Biochemist: The target is a DUF1871 domain-containing protein from Psychrobacter, possibly just one domain of it, and the binder is a 92-residue minibinder.

Target sequence: MTNEIDINLYISIAEALHYKWDPIGISDIPRSIGEYDSYVPELYELICQNADGEVIFDYLWEIEVKHMGCDGNRAATLAFVDYLKEITKV

Starting binder: MEAFRKALEKFAKKVKNKGLSKKEKEEVAEEISKEFKKEAKEEGITAKDVDLDELTEIVNEIAKKYGVSPLDIAAALRMMLRIAFNFRYFAQ

Predicted complex (target, then binder):
Amino acid sequence: MTNEIDINLYISIAEALHYKWDPIGISDIPRSIGEYDSYVPELYELICQNADGEVIFDYLWEIEVKHMGCDGNRAATLAFVDYLKEITKV
Amino acid sequence: MEAFRKALEKFAKKVKNKGLSKKEKEEVAEEISKEFKKEAKEEGITAKDVDLDELTEIVNEIAKKYGVSPLDIAAALRMMLRIAFNFRYFAQ
Repeated sequence: MTNEIDINLYISIAEALHYKWDPIGISDIPRSIGEYDSYVPELYELICQNADGEVIFDYLWEIEVKHMGCDGNRAATLAFVDYLKEITKV
Repeated sequence: MEAFRKALEKFAKKVKNKGLSKKEKEEVAEEISKEFKKEAKEEGITAKDVDLDELTEIVNEIAKKYGVSPLDIAAALRMMLRIAFNFRYFAQ
């Protein structure tokens, strides 16, 4: 349970999902900017709890394959996990 | 930043202790975001006036005051920024 929040971090995660991950390929469509926002709260909590990259990958993979119905791109999603860890370092 | 505080307090008041679904909270946030956009235009508030450190303090203060999850308030704030300012560039 998160007692306090860092808005800088929250916004960084939301924008990273849209501009760096974007498994559907919609980031160049201006009206789509909020498409991935529903996943930010749980991803935020995983990052704040210092979850292993494997845990973060599994969460993103479930979204990509099961929620969005994509075939899945393991290499791209693994690279994105590394990116997330880099931008969220203290 | 008073406009941000006013809008986020209104959100917190509308959702506290109501048992609202995620969709219902999103609908409240959208209504408030449209009102905020109108007020921001009238007052000349732009993306340049957004201070994420100050908004962090405001979000946490309101969450504590009303007993509402800070993640719910953050999600509402994200929607406000997206609707009012086409918020694409703050994390660059």

Where on the target is the site?

Structural biologist: It runs from a loop near the target's N terminus, including E4 and I5, across a helical surface bearing I7, Y10, I11, E15, I33, D37 and Y44. Every structure and outcome here is a computed view of the interface, not a laboratory measurement. Each mutant is compared with the parent, the best design up to that point.

Biochemist: What happens with L71W, R78K and R82W, in the binder's fourth helix?

Structural biologist: The mutant is predicted to bind more tightly and becomes the parent. W71 keeps leucine's contacts with target I5, Y10, P41 and Y44, giving up E45 and reaching T2. K78 preserves the salt bridge to target D37. W82 loses its own bridge to D37 and lies against target P30 and I33. Broad rings plausibly suit these nonpolar patches, but no single swap can take the credit.

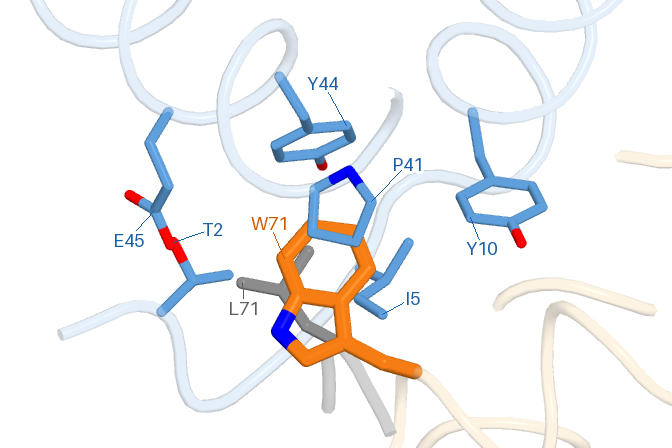
L71W with target T2, I5, Y10, P41, Y44 and E45, showing the old side chain in gray, the new in orange and target residues in blue. These views use one predicted model apiece and draw its polar contacts as dashes; some don't hold up in repeat predictions, and the text doesn't count them.

Biochemist: And F87L, in the binder's C-terminal loop?

Structural biologist: It comes out behind in the prediction. F87 only grazes target I11 and E15, but leucine makes no lasting contact, and binder F90 loses target S12 and I87. The ring may help position the loop.

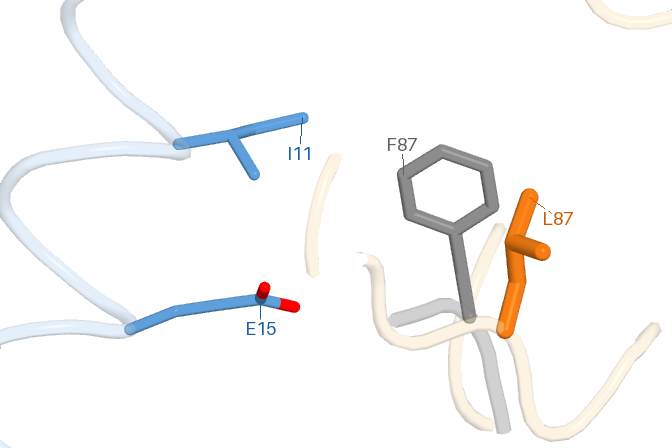
F87L with target I11 and E15.

Biochemist: What about F90I, in the same loop?

Structural biologist: The calculation favors it, so it carries forward. Isoleucine keeps the contact with target S12 and the backbone hydrogen bond to E15, and trades target I87 for packing against E15 and A16. Binder Y89 also gains a hydrogen bond to target N8. A compact, branched side chain seems to sit better against this helix.

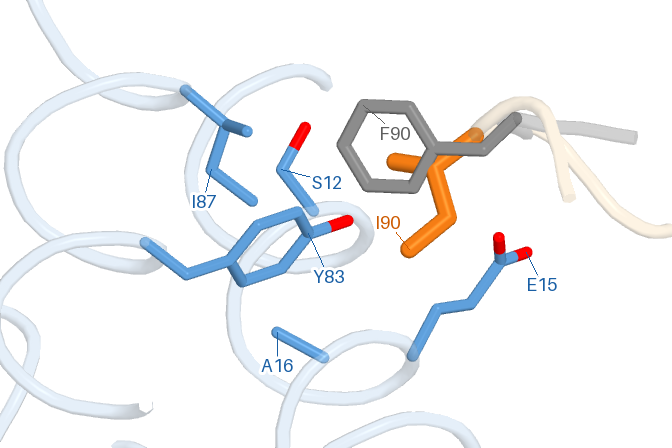
F90I with target S12, E15, A16, Y83 and I87.

Biochemist: How do A7K, E9K and Y89L fare together?

Structural biologist: Predicted affinity is essentially unchanged, and the parent stays. Binder positions 7 and 9, in the first helix, don't engage the target. L89 loses tyrosine's hydrogen bond to target N8 but keeps the I11 packing and the backbone bond to E15, so that N8 bond looks dispensable in this combination.

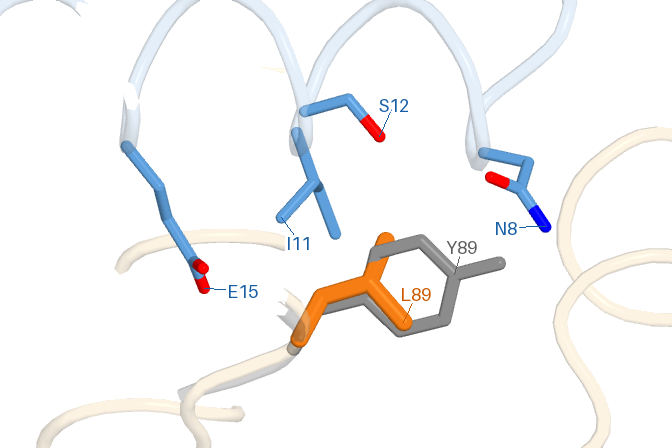
Y89L with target N8, I11, S12 and E15.

Biochemist: Take T56E and N60Q, in the third helix, with W71E.

Structural biologist: The calculation strongly disfavors them and cannot place the binder reliably. In the parent, T56 and N60 hydrogen-bond to the backbone of target I7 and I5. Longer side chains could spoil that geometry, while glutamate at 71 would bring charge to a largely nonpolar patch on an acidic target. Any of these could be responsible.

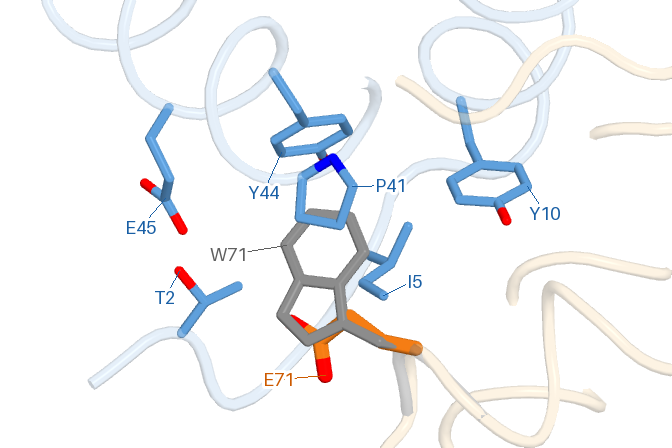
W71E, laid onto the parent's pose, with target T2, I5, Y10, P41, Y44 and E45.

Biochemist: What does F11Y do, in the first helix?

Structural biologist: It comes out about level in the prediction and isn't kept. Neither ring makes steady contact with the target, so the added hydroxyl has no evident partner there.

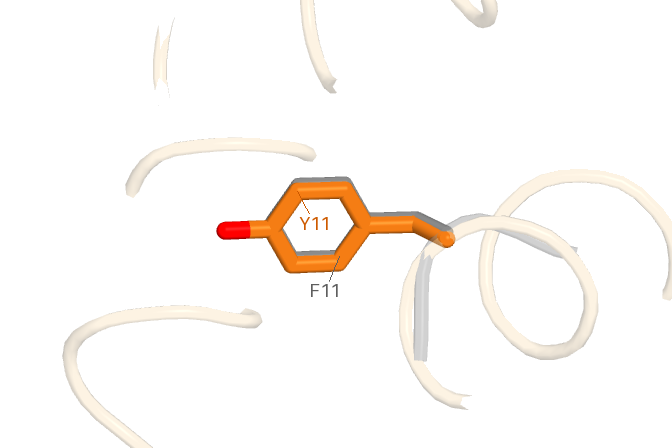
F11Y, with no target residue close enough to draw.

Biochemist: Suppose we have T56Y, K64L and L81I.

Structural biologist: Predicted affinity is far lower, with no trustworthy pose. The parent's T56 fits against target I7, K64 forms a salt bridge with target E4, and L81 brushes target I11. Tyrosine may be too bulky at 56, and leucine cannot replace the charge at 64, though the effects can't be separated.

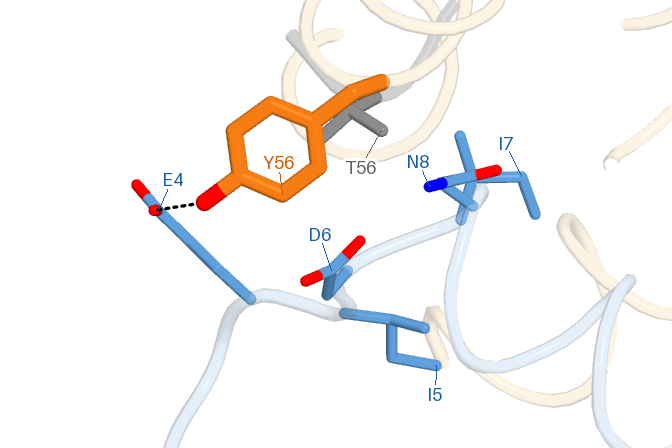
T56Y with target E4, I5, D6, I7 and N8.

Biochemist: And I90V alone?

Structural biologist: That mutant is predicted to bind more weakly. Isoleucine rests on target S12, E15 and A16, whereas valine, one carbon smaller, only skims E15 and loses the backbone hydrogen bond. A new salt bridge from binder R88 to target E15 doesn't compensate. With phenylalanine also behind isoleucine, this spot appears particular about size and shape.

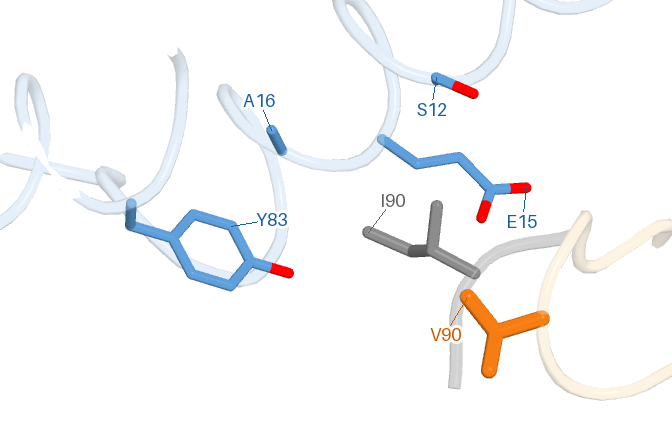
I90V with target S12, E15, A16 and Y83.

Biochemist: How about D53N, A75W and Y89A?

Structural biologist: The trio is disfavored by the calculation. N53 still hydrogen-bonds to target N8. W75 reaches target D37, but binder K78 loses its packing there. A89 retains only the backbone bond to target E15, dropping N8 and I11. Leucine at 89 kept I11 in a mutant that came out level, so that lost packing is one suspect.

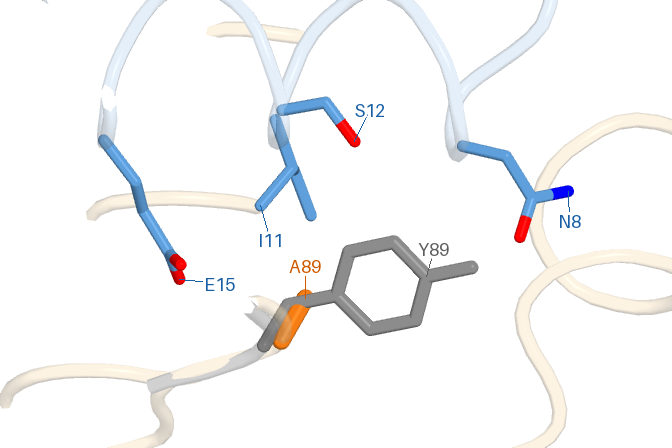
Y89A with target N8, I11, S12 and E15.

Biochemist: What comes of L81Y, in the fourth helix?

Structural biologist: It falls far behind in the prediction. Leucine's light touch on target I11 disappears, and binder W82 and F87 lose target P30 and I11, respectively. So small a direct contact hardly explains the drop; perhaps the larger, more polar tyrosine displaces its neighbors.

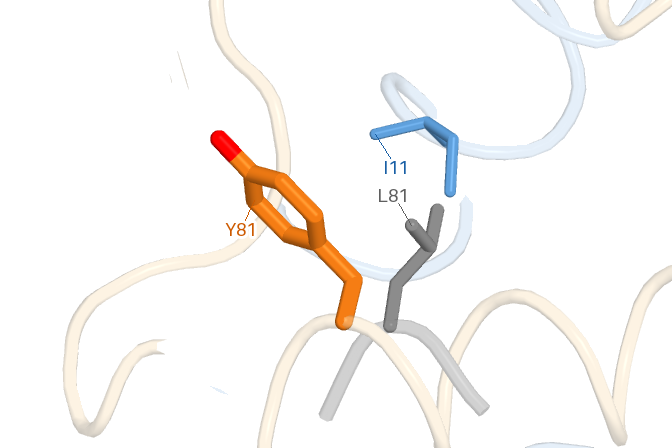
L81Y with target I11.

Biochemist: Consider A74E, L77F and R88K.

Structural biologist: Binding is predicted to be much weaker, and no dependable pose emerges. In the parent, A74 sits against target Y10, L77 against I7, and R88 against Y19, near the like-charged K20. Lysine keeps that charge, so I suspect the added charge and bulk at 74 and 77, without being able to isolate either.

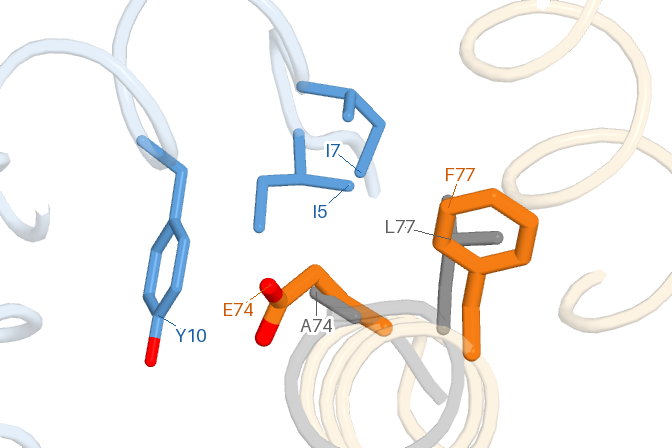
A74E and L77F with target I5, I7 and Y10.

Biochemist: What of L52F, W71L and K78W?

Structural biologist: They are heavily disfavored by the calculation. F52 keeps target I11 but trades N8 for I7. L71 touches everything tryptophan did, plus target E45. W78 lies along target I11, A14 and E15, and offers D37 a hydrogen bond in place of a salt bridge. Contacts remain plentiful, so the lost charge pairing or a poorer fit may be the cost.

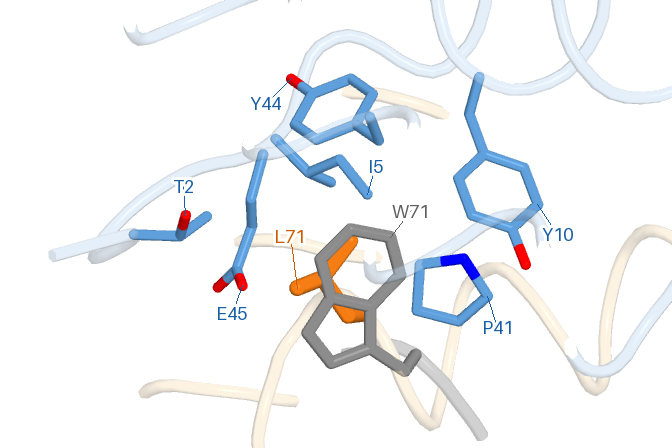
W71L with target T2, I5, Y10, P41, Y44 and E45.

Biochemist: And E9K, K18Y and K34L, in the first two helices?

Structural biologist: Predicted affinity is higher, and this mutant is the new parent. None of these positions holds a target contact before or after, so the contacts don't explain it. An effect on the binder's own fold is conceivable. E9K also appeared in a mutant that came out level, so I can't single it out.

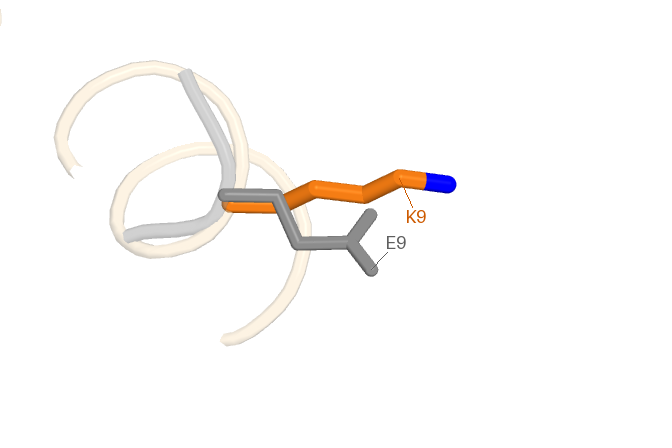
E9K, with no target residue close enough to draw.

Biochemist: How does the prediction treat N60T, P70F and L77R?

Structural biologist: The mutant comes out far behind, with its placement uncertain. The parent's N60 bonds to the backbone of target I5, P70 packs against that residue, and L77 meets target I7. Threonine may not reach, phenylalanine may crowd, and arginine puts charge against a hydrocarbon side chain.

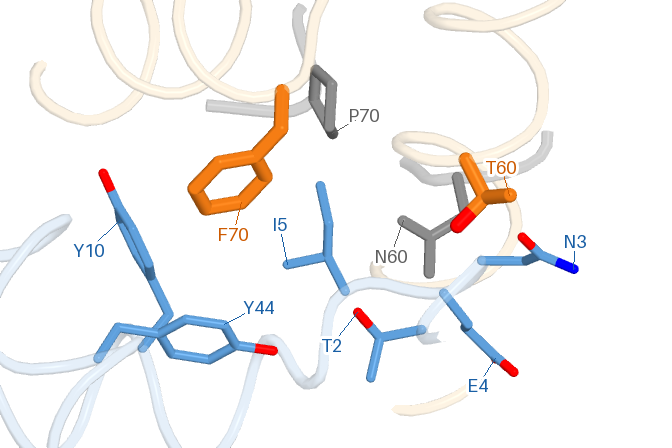
P70F and N60T with target T2, N3, E4, I5, Y10 and Y44.

Biochemist: What about V59I, in the third helix?

Structural biologist: Predicted affinity drops. Both side chains touch target I7, but with isoleucine, binder T56 stops packing there, although binder A74 gains target I5. The space around I7 seems too snug for an extra carbon.

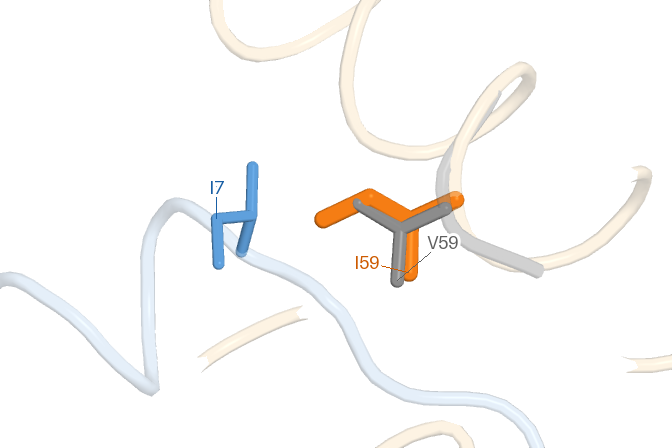
V59I with target I7.

Biochemist: Take L52Y, A74I and R88I.

Structural biologist: That mutant is predicted to bind far more weakly. Y52 shifts from target N8 to I7 while keeping I11, I74 adds target I5 to Y10, and I88 leaves target Y19 for I33. Meanwhile binder L77 loses target I7 and K78 loses A14. Bulk at 52 and 74 may push established contacts apart.

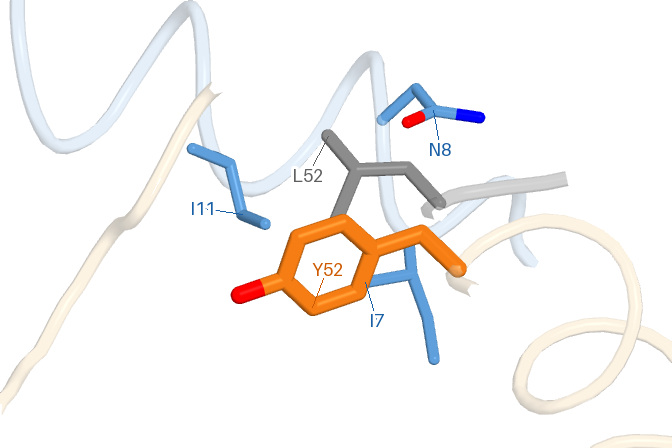
L52Y with target I7, N8 and I11.

Biochemist: And D53N, N60T and A91W?

Structural biologist: The calculation disfavors them by a wide margin. N53 keeps its hydrogen bond to target N8, and W91 finds target Y19, where alanine only grazed K20 and Y83. T60 still touches target E4 but loses the bond to I5's backbone. That loss is a plausible cause, since every mutant replacing N60 fares badly, though always alongside other swaps.

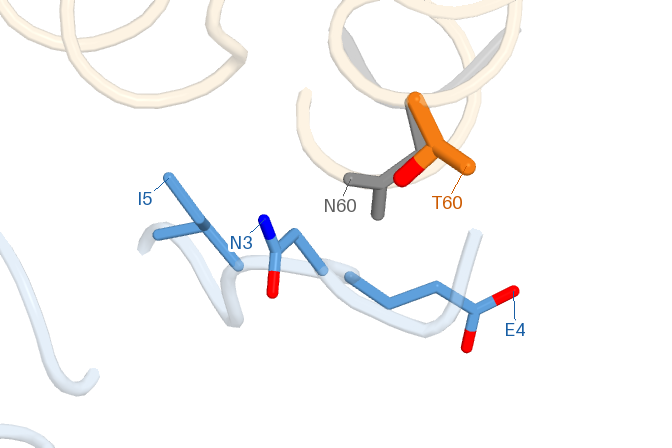
N60T with target N3, E4 and I5.

Biochemist: What happens with W71L, K78Y and W82R?

Structural biologist: Predicted affinity is much lower. Positions 71 and 82 revert to their starting residues: L71 trades target T2 for E45, and R82 gives up target P30 while restoring its salt bridge to D37. Y78 packs against D37 but cannot pair with its charge. A bridge from 82 apparently isn't enough to offset losing the lysine and both tryptophans.

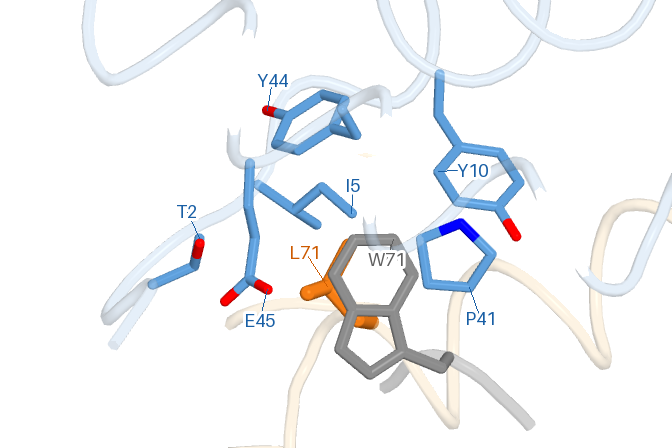
W71L with target T2, I5, Y10, P41, Y44 and E45.

Biochemist: How about K22E, A75L and L77E?

Structural biologist: They land well behind in the prediction, a large drop. E22, in the second helix, loses lysine's faint contact with target S38, and L75 meets target D37. E77 only skims target I7 and I11, where leucine packed against I7. A carboxylate probably suits those isoleucines poorly, and both glutamates add negative charge to a binder facing an acidic protein.

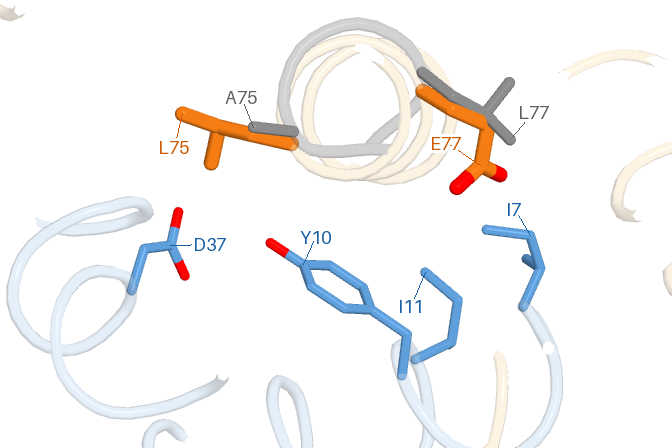
L77E and A75L with target I7, Y10, I11 and D37.

Biochemist: Which design is best overall?

Structural biologist: The parent carrying E9K, K18Y, K34L, L71W, R78K, R82W and F90I. It is predicted to bind far more tightly than the start, with a confidently modelled interface.

Final binder: MEAFRKALKKFAKKVKNYGLSKKEKEEVAEEISLEFKKEAKEEGITAKDVDLDELTEIVNEIAKKYGVSPWDIAAALKMMLWIAFNFRYIAQ

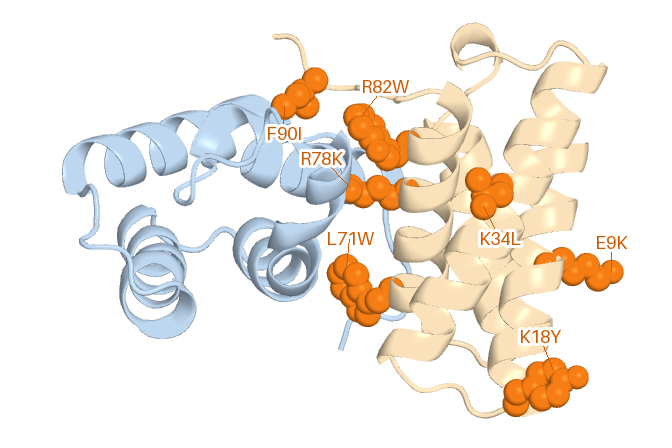
The whole final complex, with the target pale blue, the binder pale orange and side chains that differ from the start as orange spheres.

Biochemist: So what does this target want from a binder?

Structural biologist: The predictions favor a close nonpolar fit around target I5, I7, Y10 and I11, supplied by binder L52, V59, P70, A74 and L77. Short polar side chains, binder T56 and N60, bond to the target's backbone, while D53 bonds to target N8. Binder K64 and K78 pair with target E4 and D37.

Large rings are favored at particular places: binder W71 by target Y10, P41 and Y44, W82 by P30 and I33, and F87 by I11. Binder position 90 does best with isoleucine, against target S12 and E15, and position 89 seems to need enough side chain to reach target I11.

The single swaps argue against enlarging binder V59, putting tyrosine at 81, or shrinking F87 or I90. Less certainly, because those swaps come in groups, the predictions favor keeping T56, N60 and the positive charge at 78, and avoiding extra bulk at 52, 74 and 77 or charge at 71, 74 and 77.